Scientist: The target is a bacterial tetratricopeptide repeat protein: MRYNGFMKRLLILLGLLISTAAFSQQFGAQPSPAEMAKATAELKKFERDYKTAKAAYTKAPKNPKARDKFEEAATKYGHASMESPALPAKVKYRQALRIYREVLKINPNNPVAKKESDMMIAIYKQMGRPIPK

The starting design is a 69-residue minibinder: SLLERILRILRNPKLNPPDKIALLISAYRRVKAARAAAAADDDDDDDEDEEEEVLFELFMEAVFEVLRQ

A model of the two together, with the target as the first chain:
């Protein structure tokens, strides 16, 4: 099979992917295997804390202590997701925004969740992109 | 190249962070528009979505690199 349009699109996509890899190399150097393992473990710890706090809040939604712990764990996990080298770009920003929205549903005035989600939404809007659900 | 343009913006010491972000967003929109004009000669719109996602992700990483600085 020799469809020229398919080969052109494959080459364009490959060029874009090479550019993203080169960009990552320029601005933080690729993490060593040890640095990547550390980032992965840190992200998993935030994920565990978030899941634990979410489960406790779900069982006792009127308990202010459970609510406060869920907000704290979720904003930490959202921020870590946004900045972690252990997540690909196609995942990190959507995941962070989803988590921040969970926090804002229970506390619309949470300062971290509001500030960082508003910033992310503004960037999506200015770039003319659909805001992730 | 596109990478060279992005790096020129990120490394420009005369630009403050808001100006770097504005230039990156403007560059993204220009490249997106140019790609859309070129794709008018191509009958397959579905494959443009994947290329557009990768283009968006490249510029999004650049914007967040400014915010980390």
């Amino acid at each position: 099979m020799r469809y020229n349009g398919f080969m052109k699109r494959l080459l364009i996509l490959l060029g874009l992917l090479i550019s993203t890899a080169a960009f990552s190399q320029q601005f933080g150097a690729q993490p060593s295997p040890a640095e990547m393992a550390k980032a992965t473990a840190e992200l998993k710890k935030f994920e565990r804390d978030y899941k634990t706090a979410k489960a406790a809040y779900t069982k006792a939604p009127k308990n202010p202590k459970a609510r406060d712990k869920f907000e704290e764990a979720a904003t930490k996990y959202g921020h870590a997701s946004m900045e972690s080298p252990a997540l690909p770009a196609k995942v990190k920003y959507r995941q962070a925004l989803r988590i921040y929205r969970e926090v804002l549903k229970i506390n619309p005035n949470n300062p971290v969740a509001k500030k960082e989600s508003d910033m992310m939404i503004a960037i999506y809007k200015q770039m003319g992109r659909p805001i992730p659900k | 190249s596109l990478l060279e343009r992005i790096l020129r913006i990120l490394r420009n010491p005369k630009l403050n962070p808001p100006d770097k972000i504005a230039l990156l967003i403007s560059a993204y929109r220009r490249v997106k528009a140019a790609r859309a004009a070129a794709a008018a000669d191509d009958d397959d719109d579905d494959d443009e979505d994947e290329e557009e996602e990768v283009l968006f992700e490249l510029f999004m990483e650049a914007v967040f690199e400014v915010l980390r600085q």

How does it sit?

Colleague: The structures and binding outcomes here are all computed predictions, with nothing measured in an assay. The binder's first helix lays L3, I6, L7 and L10 over target F23 and F27, and its second meets target Q126 and M127. Along the third, F56, M60 and F64 cover a patch around target Y93, I123 and Y124. Binder E61 forms a salt bridge with target K92, as E52 and E53 do with target R129.

Scientist: Assume E61Y is introduced. Is binding predicted to drop?

Colleague: Yes, sharply. Besides pairing with target K92, the glutamate hydrogen-bonds to Y93 and rests against F23 and A89. Tyrosine touches only target F23 and A29. The likely problem is that a bulky, neutral ring cannot replace a carboxylate serving a lysine and a hydroxyl together.

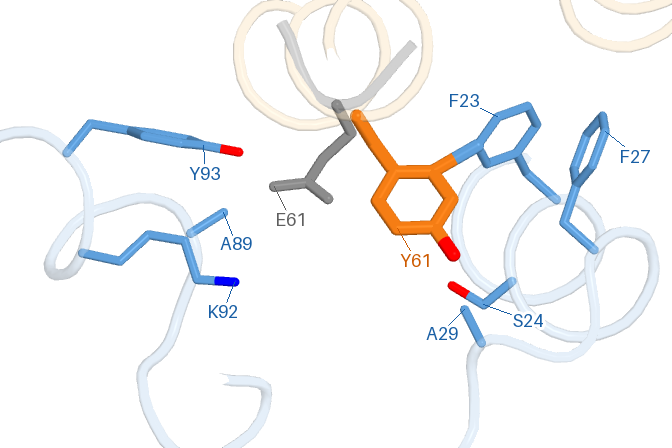
E61Y is shown with the old side chain gray, the new one orange, and target residues including F23, K92 and Y93 blue. In every panel, a dashed line is a polar contact in that particular model; the description keeps to bonds found in a majority of the models.

Scientist: Does L7I, in the first helix, weaken the interaction?

Colleague: No, the predicted interaction is essentially unaffected. Isoleucine keeps leucine's contact with target F27 and adds Q26, so either hydrophobic shape seems acceptable. The baseline keeps L7.

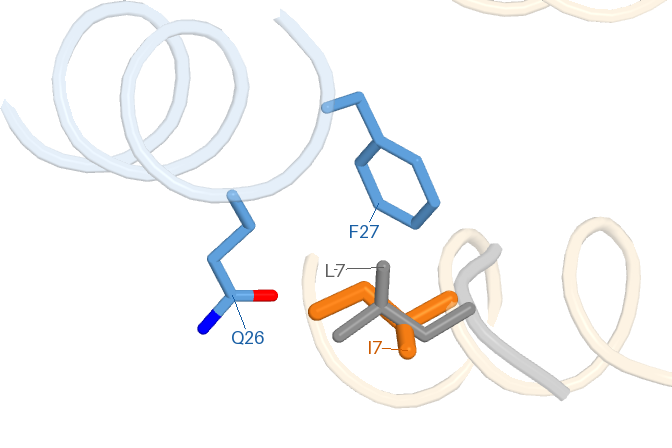
L7I is shown beside target Q26 and F27.

Scientist: What do K32S, F59V and E61W do to the strength of the complex?

Colleague: They are predicted to weaken it greatly. Serine loses the second helix's hydrogen bond to the target G128 backbone, while valine moves against target M127. Tryptophan lies on target F27, giving up the polar links to K92 and Y93. The binder shifts, and its first helix leaves target F23. This fits E61 being important, though the other changes may contribute.

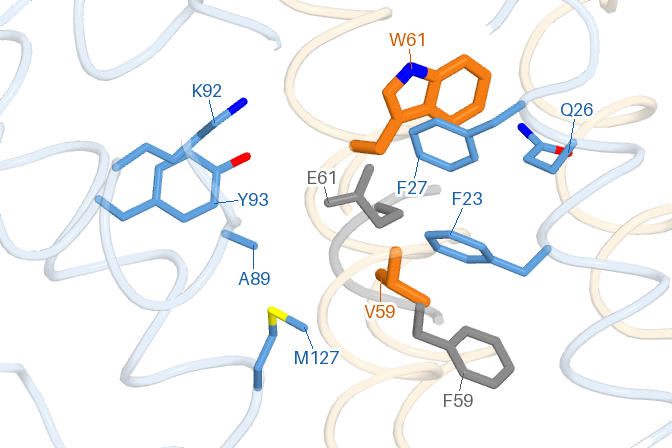
E61W and F59V appear with target F27, K92, Y93 and M127.

Scientist: Would F56L tighten or loosen the grip on the target?

Colleague: Loosen it considerably, by prediction. The phenylalanine spans target Y124, M127 and R129, whereas leucine reaches only R129. Hydrophobicity alone seems insufficient here, and the ring's broad face probably matters.

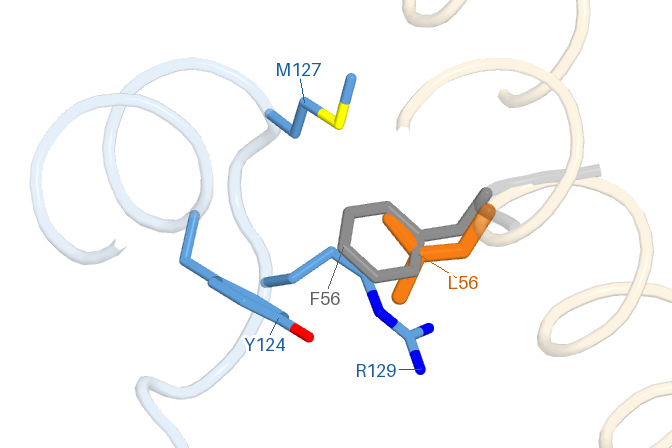
F56L is drawn with target Y124, M127 and R129.

Scientist: Suppose Y28T, D47N and E51F go in together. Is binding expected to fall?

Colleague: Yes, steeply. In the baseline, Y28 in the second helix touches target M127, D47 in the loop touches target R9, and E51 in the third helix touches target I12. The new design cannot be placed reliably on the target, so its contacts offer no explanation.

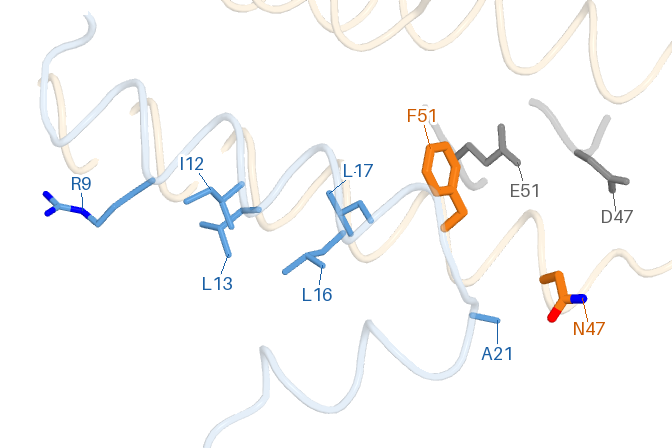
E51F and D47N are shown with target R9, I12, L13 and L16.

Scientist: Do L10R, E51W and E61A weaken the interaction?

Colleague: Yes, the modelled interaction weakens. Arginine trades leucine's packing against target F23 and F27 for Q26. Tryptophan leaves target I12 and only grazes G15, and alanine cannot make glutamate's polar bonds. The binder shifts, losing other first-helix contacts with those target rings. Lost packing and lost charge pairing could each contribute.

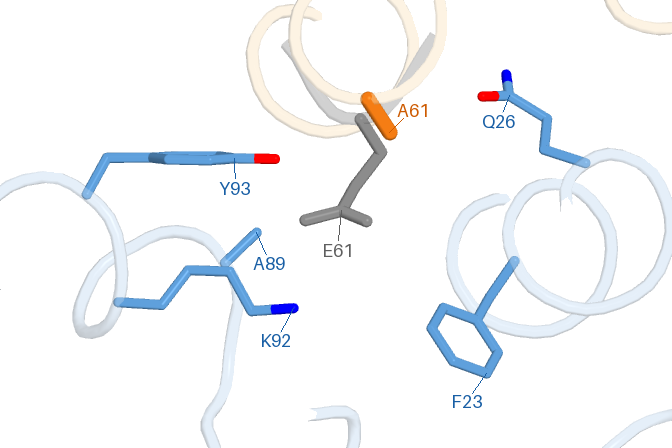
E61A appears with target F23, Q26, K92 and Y93.

Scientist: What does F64H do to the strength of the complex?

Colleague: It strengthens the predicted complex and becomes the baseline. Phenylalanine sits against target M82, Y93, M119 and I123. Histidine retains M82 and Y93 and adds hydrogen bonds to target E83 and Y93. This edge of the patch is partly polar, so a smaller ring that can hydrogen-bond apparently more than repays the lost packing.

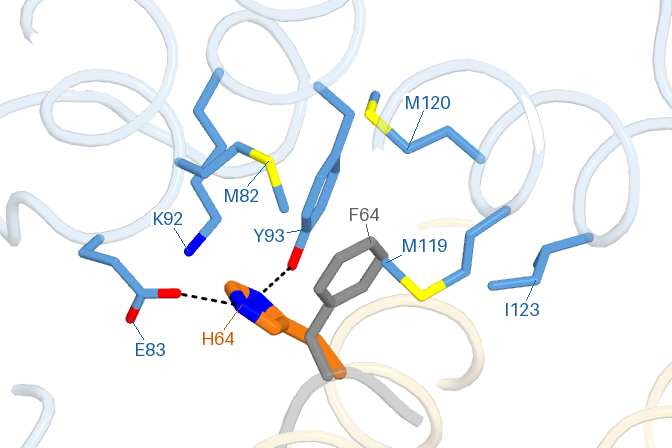
F64H is shown among target M82, E83, Y93, M119 and I123.

Scientist: With H64 in place, would A39L, E51D and F59M tighten or loosen the grip?

Colleague: Neither, according to the prediction. Leucine in the second helix reaches target K8, R9 and I12. Aspartate touches target I12 and L13 but lacks the salt bridge E51 makes to target R9 in this baseline. Methionine, like F59, only brushes target M127. Binder E52 also loses its bridge to target R129, so gains and losses may cancel. The baseline stands.

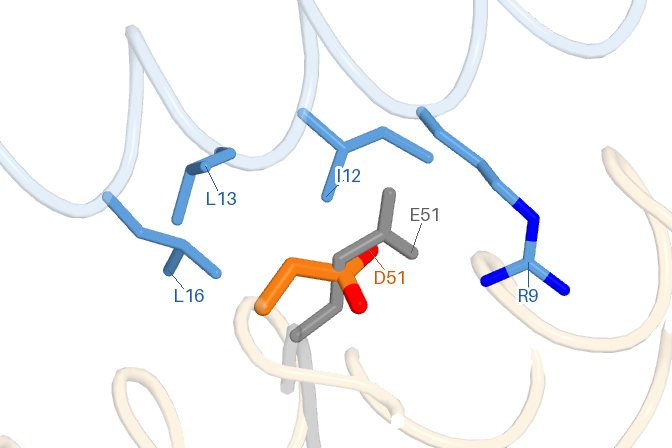
E51D is drawn with target R9, I12, L13 and L16.

Scientist: Assume E52M, E53T and M60W are introduced. Is binding predicted to drop?

Colleague: Yes, by a lot. Replacing the glutamates removes their salt bridges to target R129, although methionine makes a backbone hydrogen bond there. Tryptophan adds target M120 and Y124 to its position's contacts and hydrogen-bonds to Y93, but binder E61 loses its bridge to target K92. The lost charge pairs may outweigh the added packing, though tryptophan's own effect is not isolated.

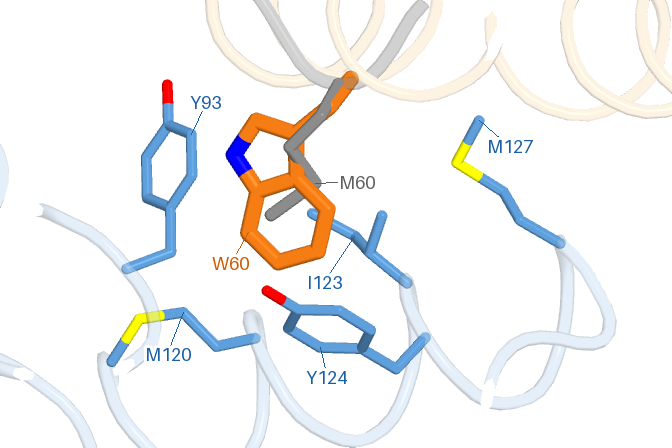
M60W appears among target Y93, M120, I123 and Y124.

Scientist: Do L10T, Y28E and E52R weaken the interaction?

Colleague: Yes, the computed interaction is much weaker. The shorter threonine keeps target F27 but loses F23. Glutamate at 28 still meets target M127, putting a charge beside a nonpolar side chain. Arginine at 52 replaces a salt-bridge partner of target R129 with a like charge that hardly reaches it. Any of these could hurt.

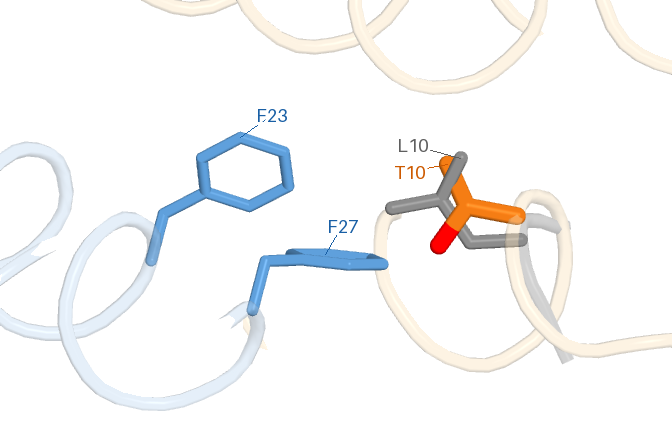
L10T is shown with target F23 and F27.

Scientist: What do E51Q, V54Q and V63L, all in the third helix, do to the complex?

Colleague: They are expected to weaken it. Position 51 lets go of target R9 and L13, and position 54 of target L16 and L17, with neither glutamine finding a lasting partner. Leucine at 63 keeps target I123 and adds M127. That gain probably cannot offset losing a charge pair and a hydrophobic contact with the target's leucines.

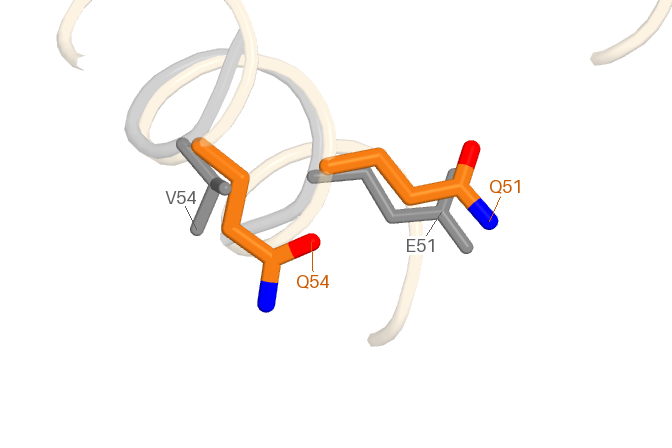
E51Q and V54Q are shown with the old binder laid onto the new pose and no target residue near enough to draw.

Scientist: Would L10I, I25L and L67Q tighten or loosen the grip?

Colleague: Loosen it, in the prediction. Yet position 10 still meets target F23 and F27, position 25 target Q126 and M127, and position 67 target M119. The contacts don't explain the decline.

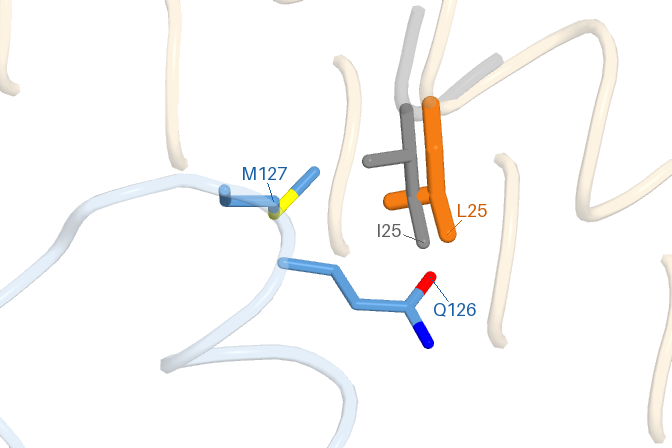
I25L is drawn beside target Q126 and M127.

Scientist: Suppose L3E is introduced. Is binding expected to fall?

Colleague: Yes, it is predicted to fall. Leucine rests on target F23, which glutamate scarcely reaches. The binder shifts, with I6 and L10 losing target F23 while I6, L58 and A62 pick up target F27. A charge seems poorly suited to holding the first helix on this aromatic surface.

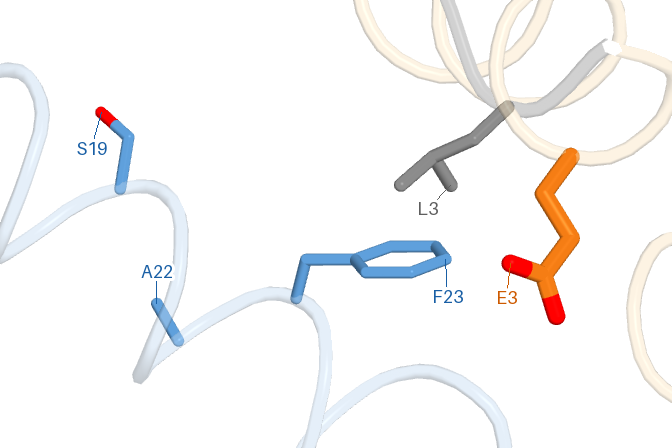
L3E appears with target S19, A22 and F23.

Scientist: Do L55M, F56R and L67V weaken the interaction?

Colleague: Yes, predicted binding is far weaker. In the baseline, L55 skims target L16, F56 covers target Y124, M127 and R129, and L67 meets target M119. No dependable placement emerges afterward. Swapping the ring for a positive charge near target R129 is a plausible cause, given F56L, but it remains an inference.

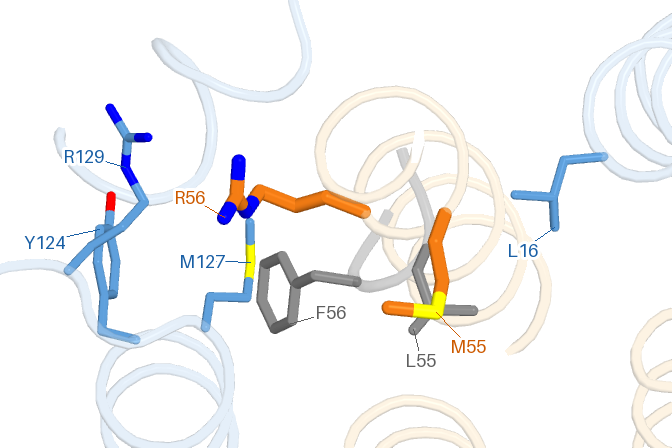
F56R and L55M are shown with target L16, Y124, M127 and R129.

Scientist: What does E65R, late in the third helix, do to the complex?

Colleague: It weakens the modelled complex. Arginine keeps glutamate's packing against target F27 and even adds a hydrogen bond to its backbone, so the contacts don't account for this. Extra positive charge near binder R68 and target K92 might be unfavorable.

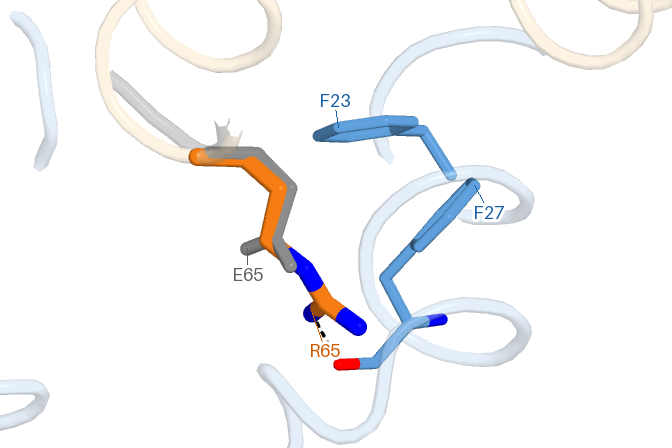
E65R is drawn with target F23 and F27.

Scientist: Would I25L alone tighten or loosen the grip?

Colleague: It is predicted to loosen it. Leucine still meets target Q126 and M127, while elsewhere binder E51 loses its salt bridge to target R9. Different branching may subtly alter how the second helix sits, and could explain some of the earlier decline alongside L10I and L67Q.

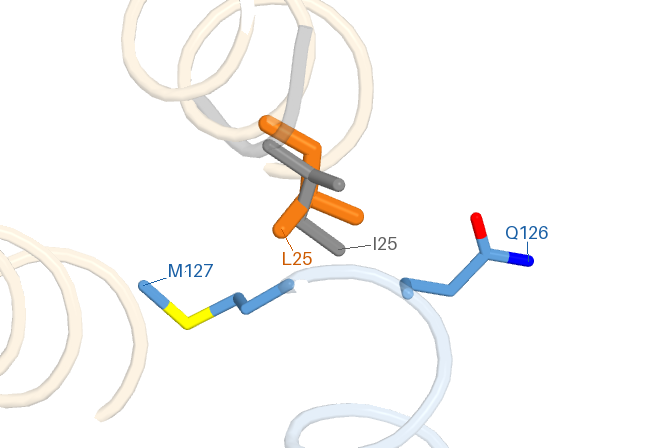
I25L appears next to target Q126 and M127.

Scientist: Assume D41Q, E57W and M60F are introduced. Is binding predicted to drop?

Colleague: No, it is predicted to rise, and this becomes the baseline. Tryptophan keeps glutamate's contacts with target A89 and K90 and extends to Y93, R94 and Y124. Phenylalanine keeps methionine's contacts with target Y93 and I123 and adds M120, Y124 and M127. Position 41, in the second helix, has no stable target contact before or after. Fuller aromatic packing probably outweighs losses such as binder E51's bridge to target R9, but no single change can take the credit.

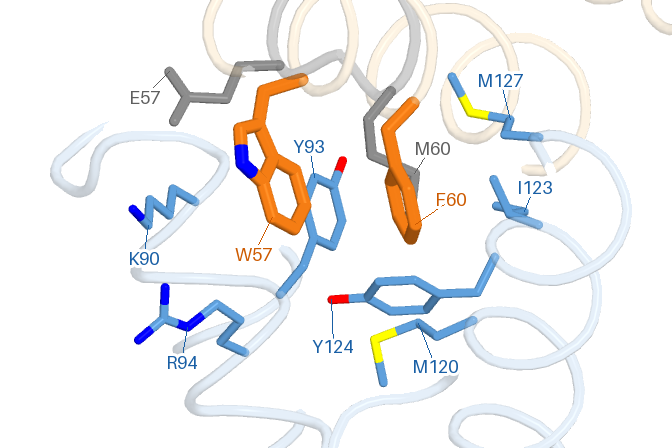
M60F and E57W are shown among target K90, Y93, R94, M120 and Y124.

Scientist: Which design is best overall?

Colleague: The one carrying D41Q, E57W, M60F and F64H, which is predicted to bind far better than the start and has a confidently modelled interface: SLLERILRILRNPKLNPPDKIALLISAYRRVKAARAAAAAQDDDDDDEDEEEEVLFWLFFEAVHEVLRQ

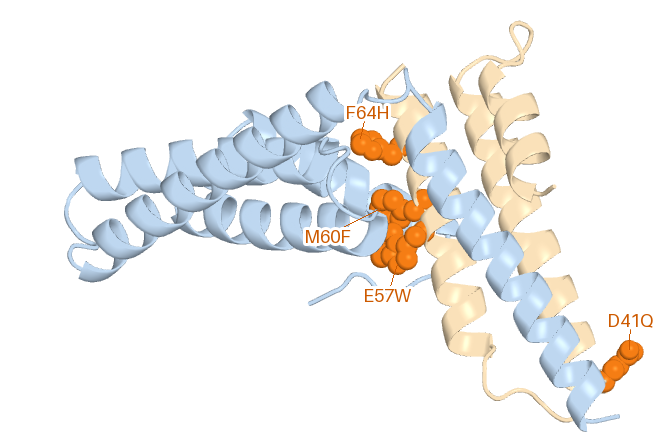
The whole final complex is shown with the target pale blue, the binder pale orange, and side chains that differ from the start as orange spheres.

Scientist: So what does this target want from a binder?

Colleague: The predictions favor a third helix with aromatic rings against the target surface around Y93, I123, Y124 and M127: F56, plus W57 and F60, which are supported only in combination. Beside these they favor matched polar groups, with H64 hydrogen-bonding to target Y93 and E61 pairing with target K92. Acidic E52 and E53 suit target R129, though that evidence also comes from combined changes.

In the first helix, they favor hydrophobic side chains at 3, 6, 7 and 10 over target F23 and F27, with leucine or isoleucine tolerated at 7. In the second, isoleucine is preferred to leucine at 25. They argue against replacing E61, removing the ring at 56, putting a charge on the first helix's hydrophobic face, or placing arginine at 65. Added contacts alone do not ensure better predicted binding, especially when a salt bridge such as E61's is lost in exchange.